# Side-chain swaps in a minibinder against a DUF1311 domain-containing protein

The surface covered by the binder comprised a stretch of helices, bearing aromatic and charged side chains, and a short adjacent strand. It belongs to a DUF1311 domain-containing protein from Pseudomonadota. The 94-residue minibinder met it with an N-terminal strand, its second and third helices and the loop that followed them. All structures and binding changes were computed, and none was measured in the laboratory.

Target sequence: MSHKFLTGNGLFDEILWSNIMKTKAVFLSVLALSGFMFAGSAHAAGECDRYRTSYDQTYCLAKLFLESDNELNSVYKDLNKLIKAPVKQQLVATQRDWIRYRDATCEPSAGTINVDCNYRVNRERTEYLRDRLRECKVGTCRGALIGAASWK

Starting binder sequence: MEVKKNEELDTSNLSPEAKAILDEFVAALTKFHKRRDEIMQGAIVQLLQDVDESDDSEEEKARKFAAIAELVEEFKKGKPYNIDGSDEEEEEEQ

Computed backbone of the complex, before any changes:
Amino acid sequence: MSHKFLTGNGLFDEILWSNIMKTKAVFLSVLALSGFMFAGSAHAAGECDRYRTSYDQTYCLAKLFLESDNELNSVYKDLNKLIKAPVKQQLVATQRDWIRYRDATCEPSAGTINVDCNYRVNRERTEYLRDRLRECKVGTCRGALIGAASWK
Amino acid sequence: MEVKKNEELDTSNLSPEAKAILDEFVAALTKFHKRRDEIMQGAIVQLLQDVDESDDSEEEKARKFAAIAELVEEFKKGKPYNIDGSDEEEEEEQ
């Protein structure tokens, strides 16, 4: 079943079991009907929580993760190309440290990787770097923030 | 969701169609983004196993395999970027 007029993730019938069949024409009504079901406001996995099968949940999260990784790489590349030494070298060093942090944080046990964690941590880093990139583009580049370990 | 790292993945029971999709994914792997590759391989294997093990009709299985192949194509379009920027200078070598 195609719900191309609905949301981007609404291609499978299983999402219809409760908050269903909503076209964009009922977009505001869906909000009223849902009654502010705050269930999803959490973040990384929230967009995929409406799916009930392993296949649908896995597909949704894999796609979100892949998009987040592509976006992180794109934002990092743009920032790296825009800035000069020594800030550029500081960014390289903190990005390497951030990768070690992400990999350690999102591996809850040996041999197992938490995908939701990787998605969330990627998104947080991407938004931080996007802010730094916007600042540089308008001439107010914040070198100290670019080199900072913002994840603490 | 959690995925197992590549050495922990058991793909021996995949159907021939699922194995073909996985082979296309594996052929697209690079060494630049190890964690990206590990996550996507684990997710792709899980998706293929879910289709193989389902009681879906043959038409629905074909639709789901096609969707997984699309995800593999999206993965292949992603262009990894070396953290130090060196990939732009080495295109003509290697």
């Amino acid at each position: 079943m195609s719900h191309k007029f609905l949301t981007g993730n609404g291609l499978f019938d299983e999402i219809l079991w409760s908050n269903i069949m909503k076209t964009k024409a009922v977009f505001l009504s869906v909000l009223a009907l849902s009654g502010f079901m705050f269930a999803g406001s959490a973040h990384a996995a929230g967009e995929c929580d409406r799916y009930r099968t392993s296949y649908d949940q896995t597909y949704c999260l894999a796609k979100l993760f892949l998009e987040s990784d592509n976006e992180l790489n794109s934002v990092y590349k743009d920032l790296n190309k825009l800035i000069k030494a020594p800030v550029k070298q500081q960014l390289v060093a903190t990005q390497r440290d951030w990768i070690r942090y992400r990999d350690a944080t999102c591996e809850p046990s040996a041999g197992t990787i938490n995908v939701d964690c990787n998605y969330r941590v990627n998104r947080e880093r991407t938004e931080y770097l996007r802010d730094r990139l916007r600042e540089c583009k308008v001439g107010t580049c914040r070198g100290a923030l670019i080199g900072a370990a913002s994840w603490k | 969701m959690e995925v197992k790292k590549n050495e922990e993945l058991d793909t021996s029971n995949l159907s021939p169609e699922a194995k073909a999709i996985l082979d296309e994914f594996v052929a697209a792997l690079t060494k630049f983004h190890k964690r990206r590759d590990e996550i996507m391989q684990g997710a792709i294997v899980q998706l293929l196993q879910d289709v193989d093990e389902s009681d879906d009709s043959e038409e629905e299985k074909a639709r789901k395999f096609a969707a997984i192949a699309e995800l593999v194509e999206e993965f292949k379009k992603g262009k990894p970027y070396n953290i130090d920027g060196s990939d732009e200078e080495e295109e003509e070598e290697q």

Each variant was made from, and compared with, the best design up to that point, called the working design. Swaps always refer to binder residues.

## The strand pairing and the neighbouring helices

For the variant combining Glu2 to Gln, Lys5 to Asn and Ala43 to Leu, binding was expected to be on par with the starting design's. In the binder's strand, Gln2 lay against target Thr112 as glutamate had. Just beyond it, Asn5 kept the backbone hydrogen bond to target Gly111 but lost the salt bridge to Glu107 and contact with Ile113. In the second helix, Leu43 reached target Ala62 and Val115, where alanine had made little contact. The pose shifted, and gains may have offset losses. The swaps were not retained.

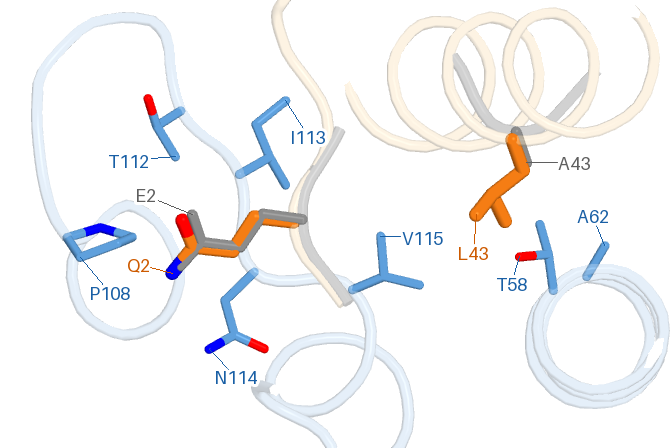
Glu2 to Gln and Ala43 to Leu near target Ala62, Thr112 and Val115, with old side chains in gray, new ones in orange and target residues in blue. Throughout, dashed lines are the polar contacts of just the one model drawn; the text follows the consensus of the predictions, so the two can differ.

With Lys5 to Arg, Glu74 to Lys and Glu88 to Asp, predicted affinity was about the same, and the working design stood. Arg5 preserved the salt bridge to target Glu107. The charge reversal at 74, in the third helix, traded a bridge to target Lys63 for one to Glu67, previously a like-charged neighbour. The shorter Asp88, in the fourth helix, touched target Lys81 but no longer formed a bridge with it.

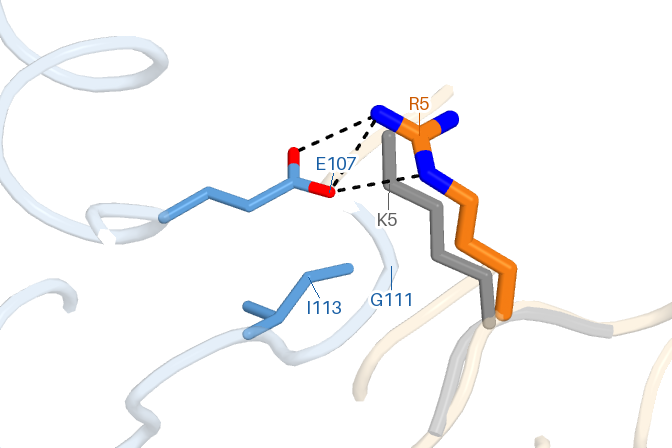
Lys5 to Arg beside target Glu107, Gly111 and Ile113.

After Gln46 to Tyr, in the second helix, the binder showed parity in modelled affinity, and the swap was set aside. Tyrosine kept the contact with target Thr58 and added a hydrogen bond to Ser54. Binder Asp50, however, lost its bonds to Ser54 and the Tyr55 backbone, suggesting an exchange with no net benefit.

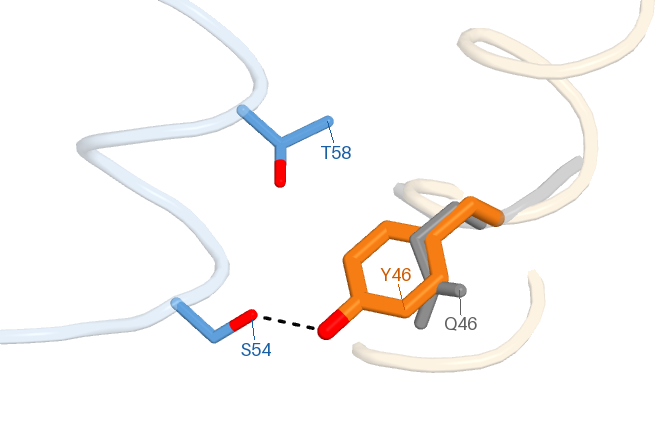
Gln46 to Tyr with target Ser54 and Thr58.

Carrying Arg36 to Met, Leu71 to Pro and Ile83 to Val, the binder was severely impaired in predicted binding, and the variant was dropped. In the second helix, Met36 gained nonpolar contacts but lacked arginine's salt bridge to target Asp69 and hydrogen bond to Asn70. Pro71 left target Tyr59 and Lys63 and may have distorted the third helix. In the following loop, Ile83 had nestled among target Tyr76, Val92, Gln95, Arg96 and Ile99, whereas valine retained only Ile99. The pose moved, and the loss could not be assigned to any one swap.

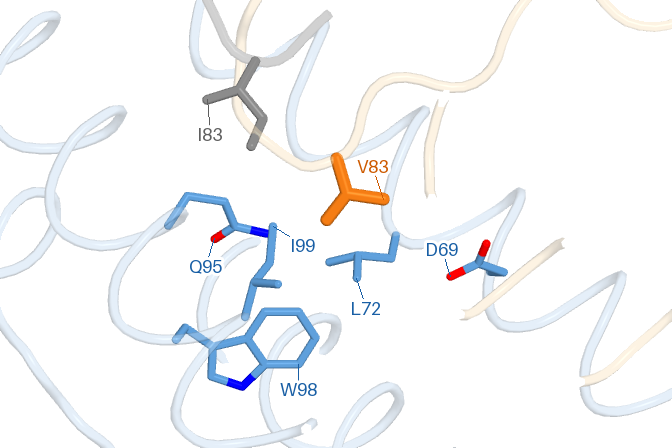
Ile83 to Val near target Leu72, Gln95, Trp98 and Ile99, with the old binder laid onto the new pose.

## Around target Tyr55 and Tyr59

For Ala67 to Phe, in the third helix, binding was expected to match the working design's. Both residues rested against target Tyr59 and hydrogen-bonded to it through the backbone. The ring found no new partner, and alanine was kept.

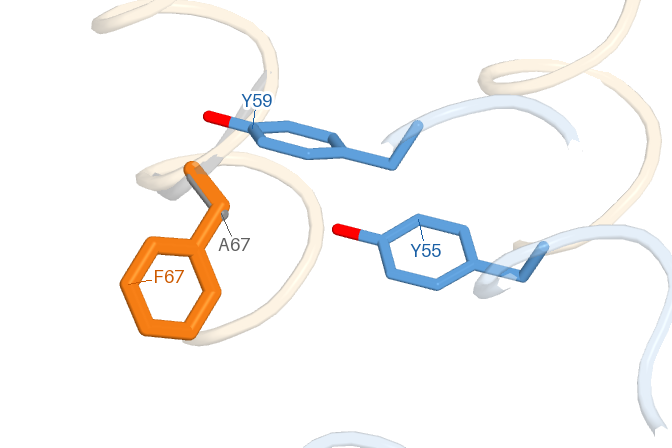
Ala67 to Phe beside target Tyr55 and Tyr59.

The Asp50 to Gln variant likewise had an essentially unaltered computed affinity and was not adopted. From the second helix, glutamine maintained the hydrogen bonds to target Ser54 and the Tyr55 backbone, although it no longer packed against Tyr55. A negative charge appeared unnecessary here.

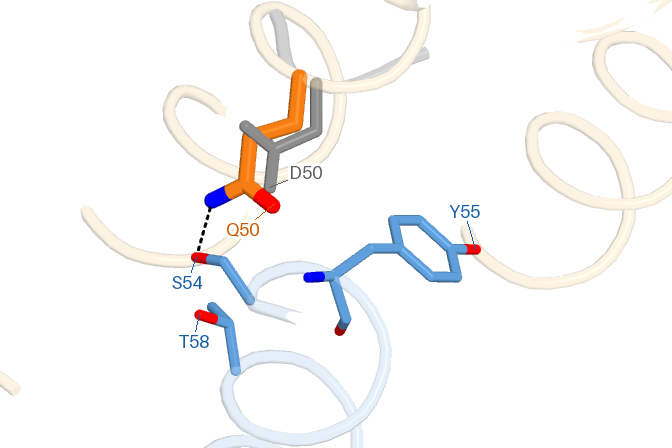
Asp50 to Gln with target Ser54, Tyr55 and Thr58.

After Leu47 to Val, in the same helix, predicted affinity again stayed level. The smaller hydrophobic side chain still reached target Tyr55, Thr58 and Tyr59, which probably explained the tolerance. Leucine remained.

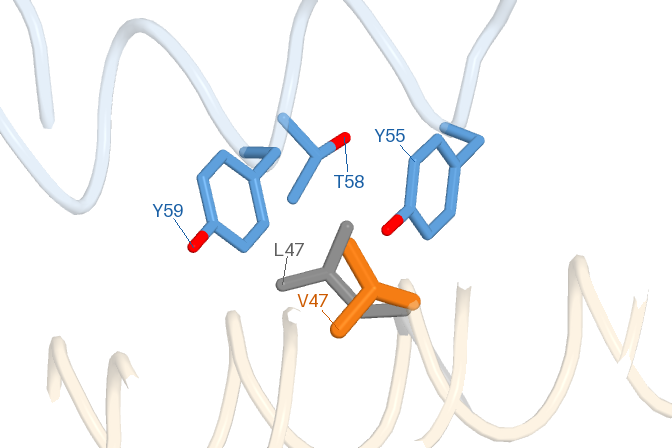
Leu47 to Val against target Tyr55, Thr58 and Tyr59, with the old binder superposed on the new pose.

## The Tyr76 site, the acidic patch and the helical face

Carrying Glu2 to Leu, Phe25 to Leu and Tyr81 to Phe, the binder was improved in predicted binding, and this variant became the working design. Leu2 extended the strand's contact from target Thr112 to Asn114. In the loop after the third helix, Phe81 gave up tyrosine's hydrogen bond to target Asn80, stayed against Tyr76 and Lys77, and gained Asn73. Position 25, in the first helix, had no persistent target contact before or after. Broader packing by less polar side chains may have helped, but no swap was tested alone.

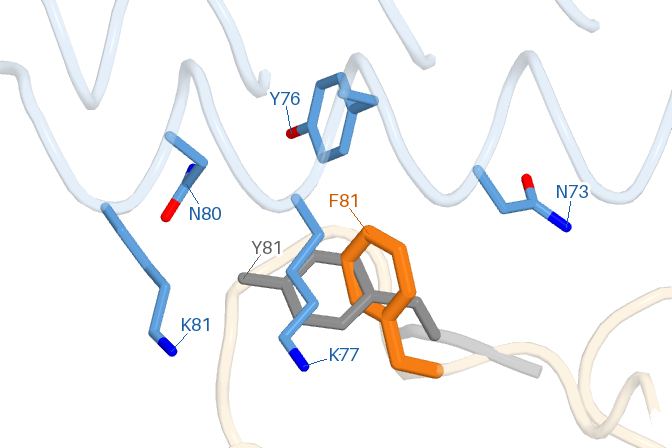
Tyr81 to Phe among target Asn73, Tyr76, Lys77, Asn80 and Lys81.

For the variant with Arg35 to Val, Glu73 to Lys and Gly78 to Ser, binding was expected to be weaker than the new working design's, and it was discarded. From the second helix, Arg35 had formed salt bridges with target Asp103 and Glu107 while lying against Arg102 and Ile113. Valine kept only Ile113. Position 73, in the third helix, remained off the interface, and loop position 78 merely grazed the target. The missing charge pairing was the likeliest cause, although this variant did not isolate it.

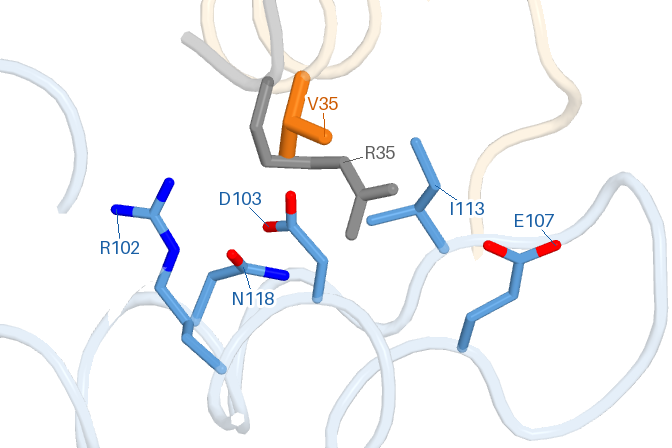
Arg35 to Val near target Arg102, Asp103, Glu107 and Ile113.

With Lys64 to Trp, in the third helix, modelled affinity was about the same, so lysine stayed. The indole spread over target Tyr55, Asp56 and Tyr59 but lacked the earlier backbone hydrogen bond to Tyr55. Binder Val51 and Ile68 also lost touch with Tyr55, so the larger ring seemed mainly to redistribute contacts.

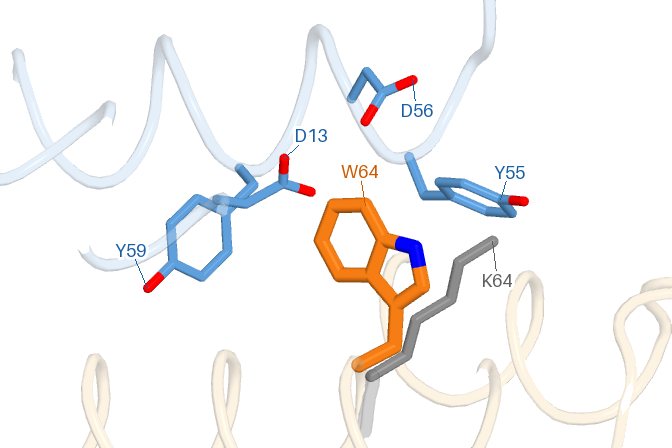
Lys64 to Trp with target Tyr55, Asp56 and Tyr59.

After Ile83 to Met, predicted affinity held steady, and the swap was not carried forward. Methionine preserved the loop's packing against target Tyr76, Gln95, Arg96 and Ile99 and its backbone bond to Tyr76, adding another to Asn80. A flexible hydrophobic chain apparently served as well as a branched one.

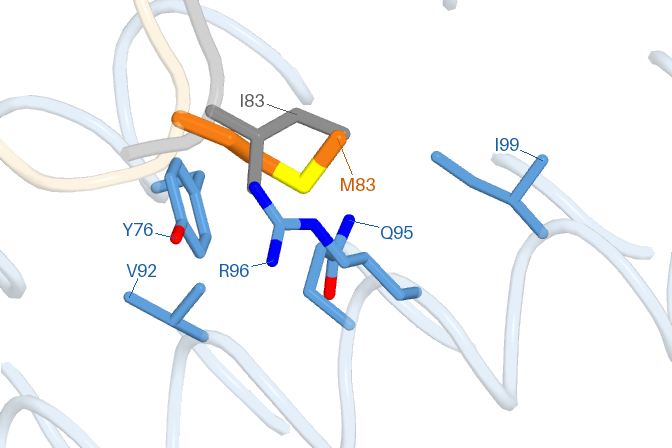
Ile83 to Met among target Tyr76, Val92, Gln95, Arg96 and Ile99.

Carrying Arg35 to Phe alone, the binder was impaired in computed binding, and arginine was retained. The ring touched target Asp103, Ile113 and Asn118 but could not form the salt bridges to Asp103 and Glu107. Together with the valine variant, this suggested that neither a small nor a large nonpolar group could substitute for the positive charge.

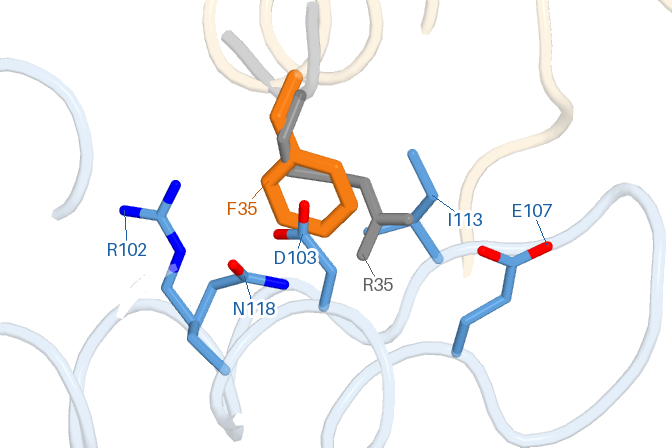
Arg35 to Phe beside target Asp103, Glu107, Ile113 and Asn118.

For Ala67 to Gly, binding was expected to remain comparable, and the working design was unchanged. Removing the methyl group ended the packing against target Tyr59, but the backbone hydrogen bond persisted. As with phenylalanine, the side chain seemed to matter little.

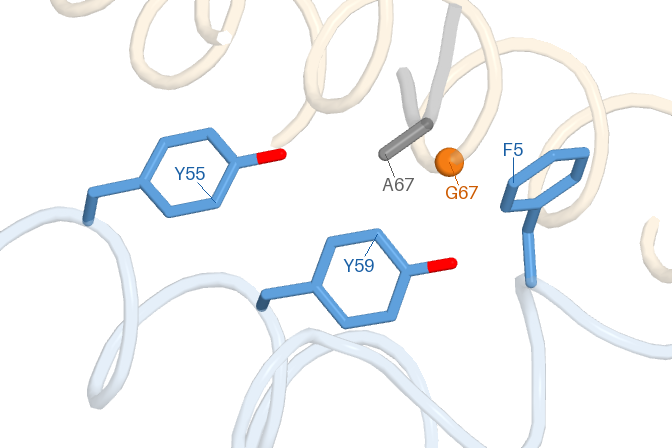
Ala67 to Gly near target Tyr55 and Tyr59.

## The Phe65 site and the surrounding interface

With Ile39 to Lys, in the second helix, predicted affinity was far lower, and the swap was rejected. Isoleucine had fitted among target Phe65, Ile113, Val115 and Asn118, where the helical face meets the strand. Lysine hydrogen-bonded to Asn118 but lost Val115 and brought its charge close to target Arg102. Binder Arg35 also stopped packing against Arg102 and Asp103. A cation in a largely hydrophobic site, beside another cation, was probably costly.

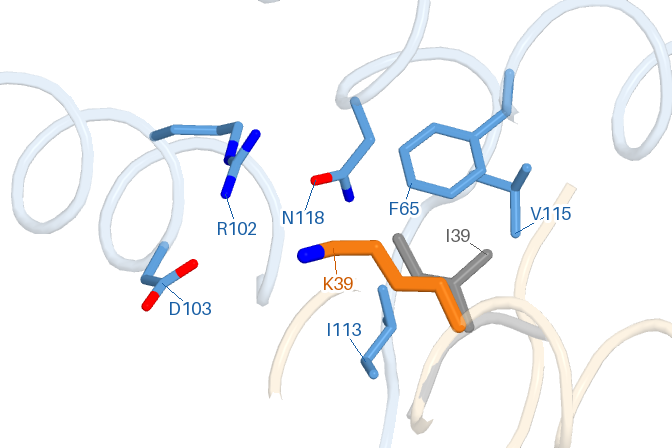
Ile39 to Lys among target Phe65, Arg102, Ile113, Val115 and Asn118.

After Met1 to Leu, Ile39 to Trp and Val51 to Tyr, the binder showed a large loss in modelled affinity, and none of the swaps was kept. At the N-terminus, Leu1 retained target Leu61 and Val115 but lost Thr58 and the backbone bond to Asp116. Trp39 touched only target Phe65, and Tyr51, in the second helix, lost valine's contact with Tyr55. The pose shifted. Tryptophan may have been too bulky for the site, but the other swaps could also have contributed.

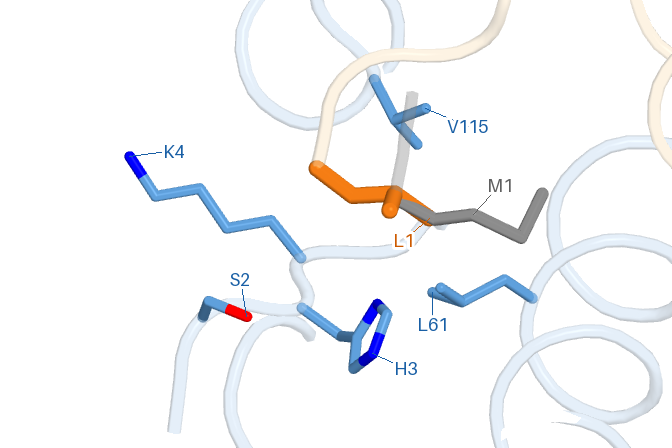
Met1 to Leu near target Leu61 and Val115, with the old binder laid onto the new pose.

Carrying Asn6 to Pro, the binder was improved in predicted binding, and the swap entered the working design. Neither residue made lasting contact with the target, so the contacts did not explain the gain. Proline restricts backbone motion and may have steadied the loop leading out of the binder's strand.

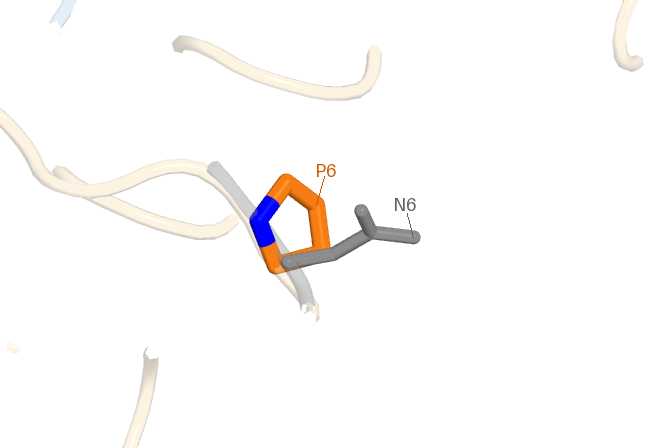
Asn6 to Pro, with no target residue close enough to be drawn.

For Ala67 to Trp, binding was expected to be on par with the updated working design's, and alanine stayed. Tryptophan kept the interactions with target Tyr59 and reached Tyr55, while binder Asp50 lost its hydrogen bond to Ser54. Position 67 had thus tolerated very different sizes without benefit.

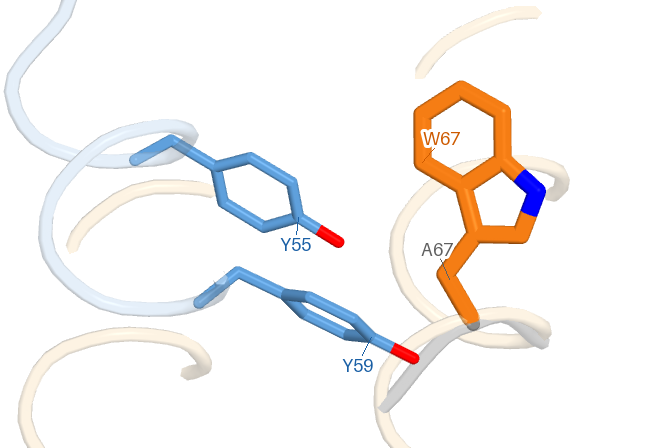
Ala67 to Trp against target Tyr55 and Tyr59, with the old binder superposed on the new pose.

## What the target wants from a binder

The best design carried Glu2 to Leu, Asn6 to Pro, Phe25 to Leu and Tyr81 to Phe. Its interface was modelled with confidence, and its predicted binding was far stronger than that of the starting design.

Final binder sequence: MLVKKPEELDTSNLSPEAKAILDELVAALTKFHKRRDEIMQGAIVQLLQDVDESDDSEEEKARKFAAIAELVEEFKKGKPFNIDGSDEEEEEEQ

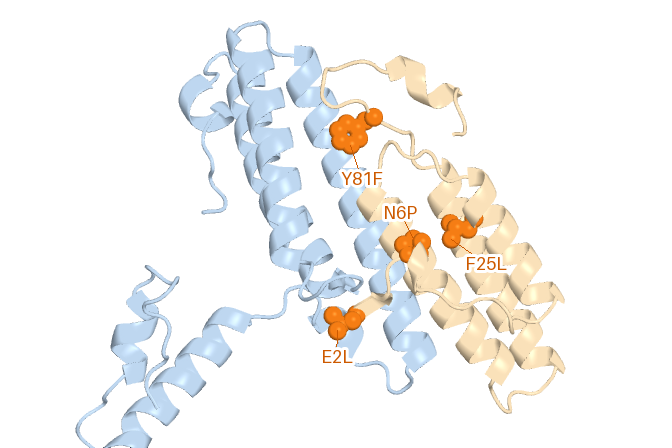
The final complex, with the target in pale blue, the binder in pale orange and side chains that differ from the start as orange spheres.

The predictions favored a compact hydrophobic residue at binder position 39, set among target Phe65, Ile113 and Val115, and a long cation at 35, facing target Asp103 and Glu107. Alongside these, binder residues 1, 3 and 5 paired through their backbones with target Val115, Ile113 and Gly111, and proline was preferred at 6. Leucine at 2 and phenylalanine at 81 were favored as part of a set that included Leu25. Isoleucine or methionine at 83 suited the site by target Tyr76.

Around target Ser54, Tyr55 and Tyr59, a hydrophobic residue at binder position 47 and a hydrogen-bonding one at 50 sufficed, and larger aromatics at 46, 64 or 67 brought no predicted gain. The predictions argued most clearly against lysine at 39 and a nonpolar replacement for Arg35. Tryptophan at 39, proline at 71, valine at 83 and removal of Arg36 from target Asp69 also warranted caution, although each was seen only alongside other swaps.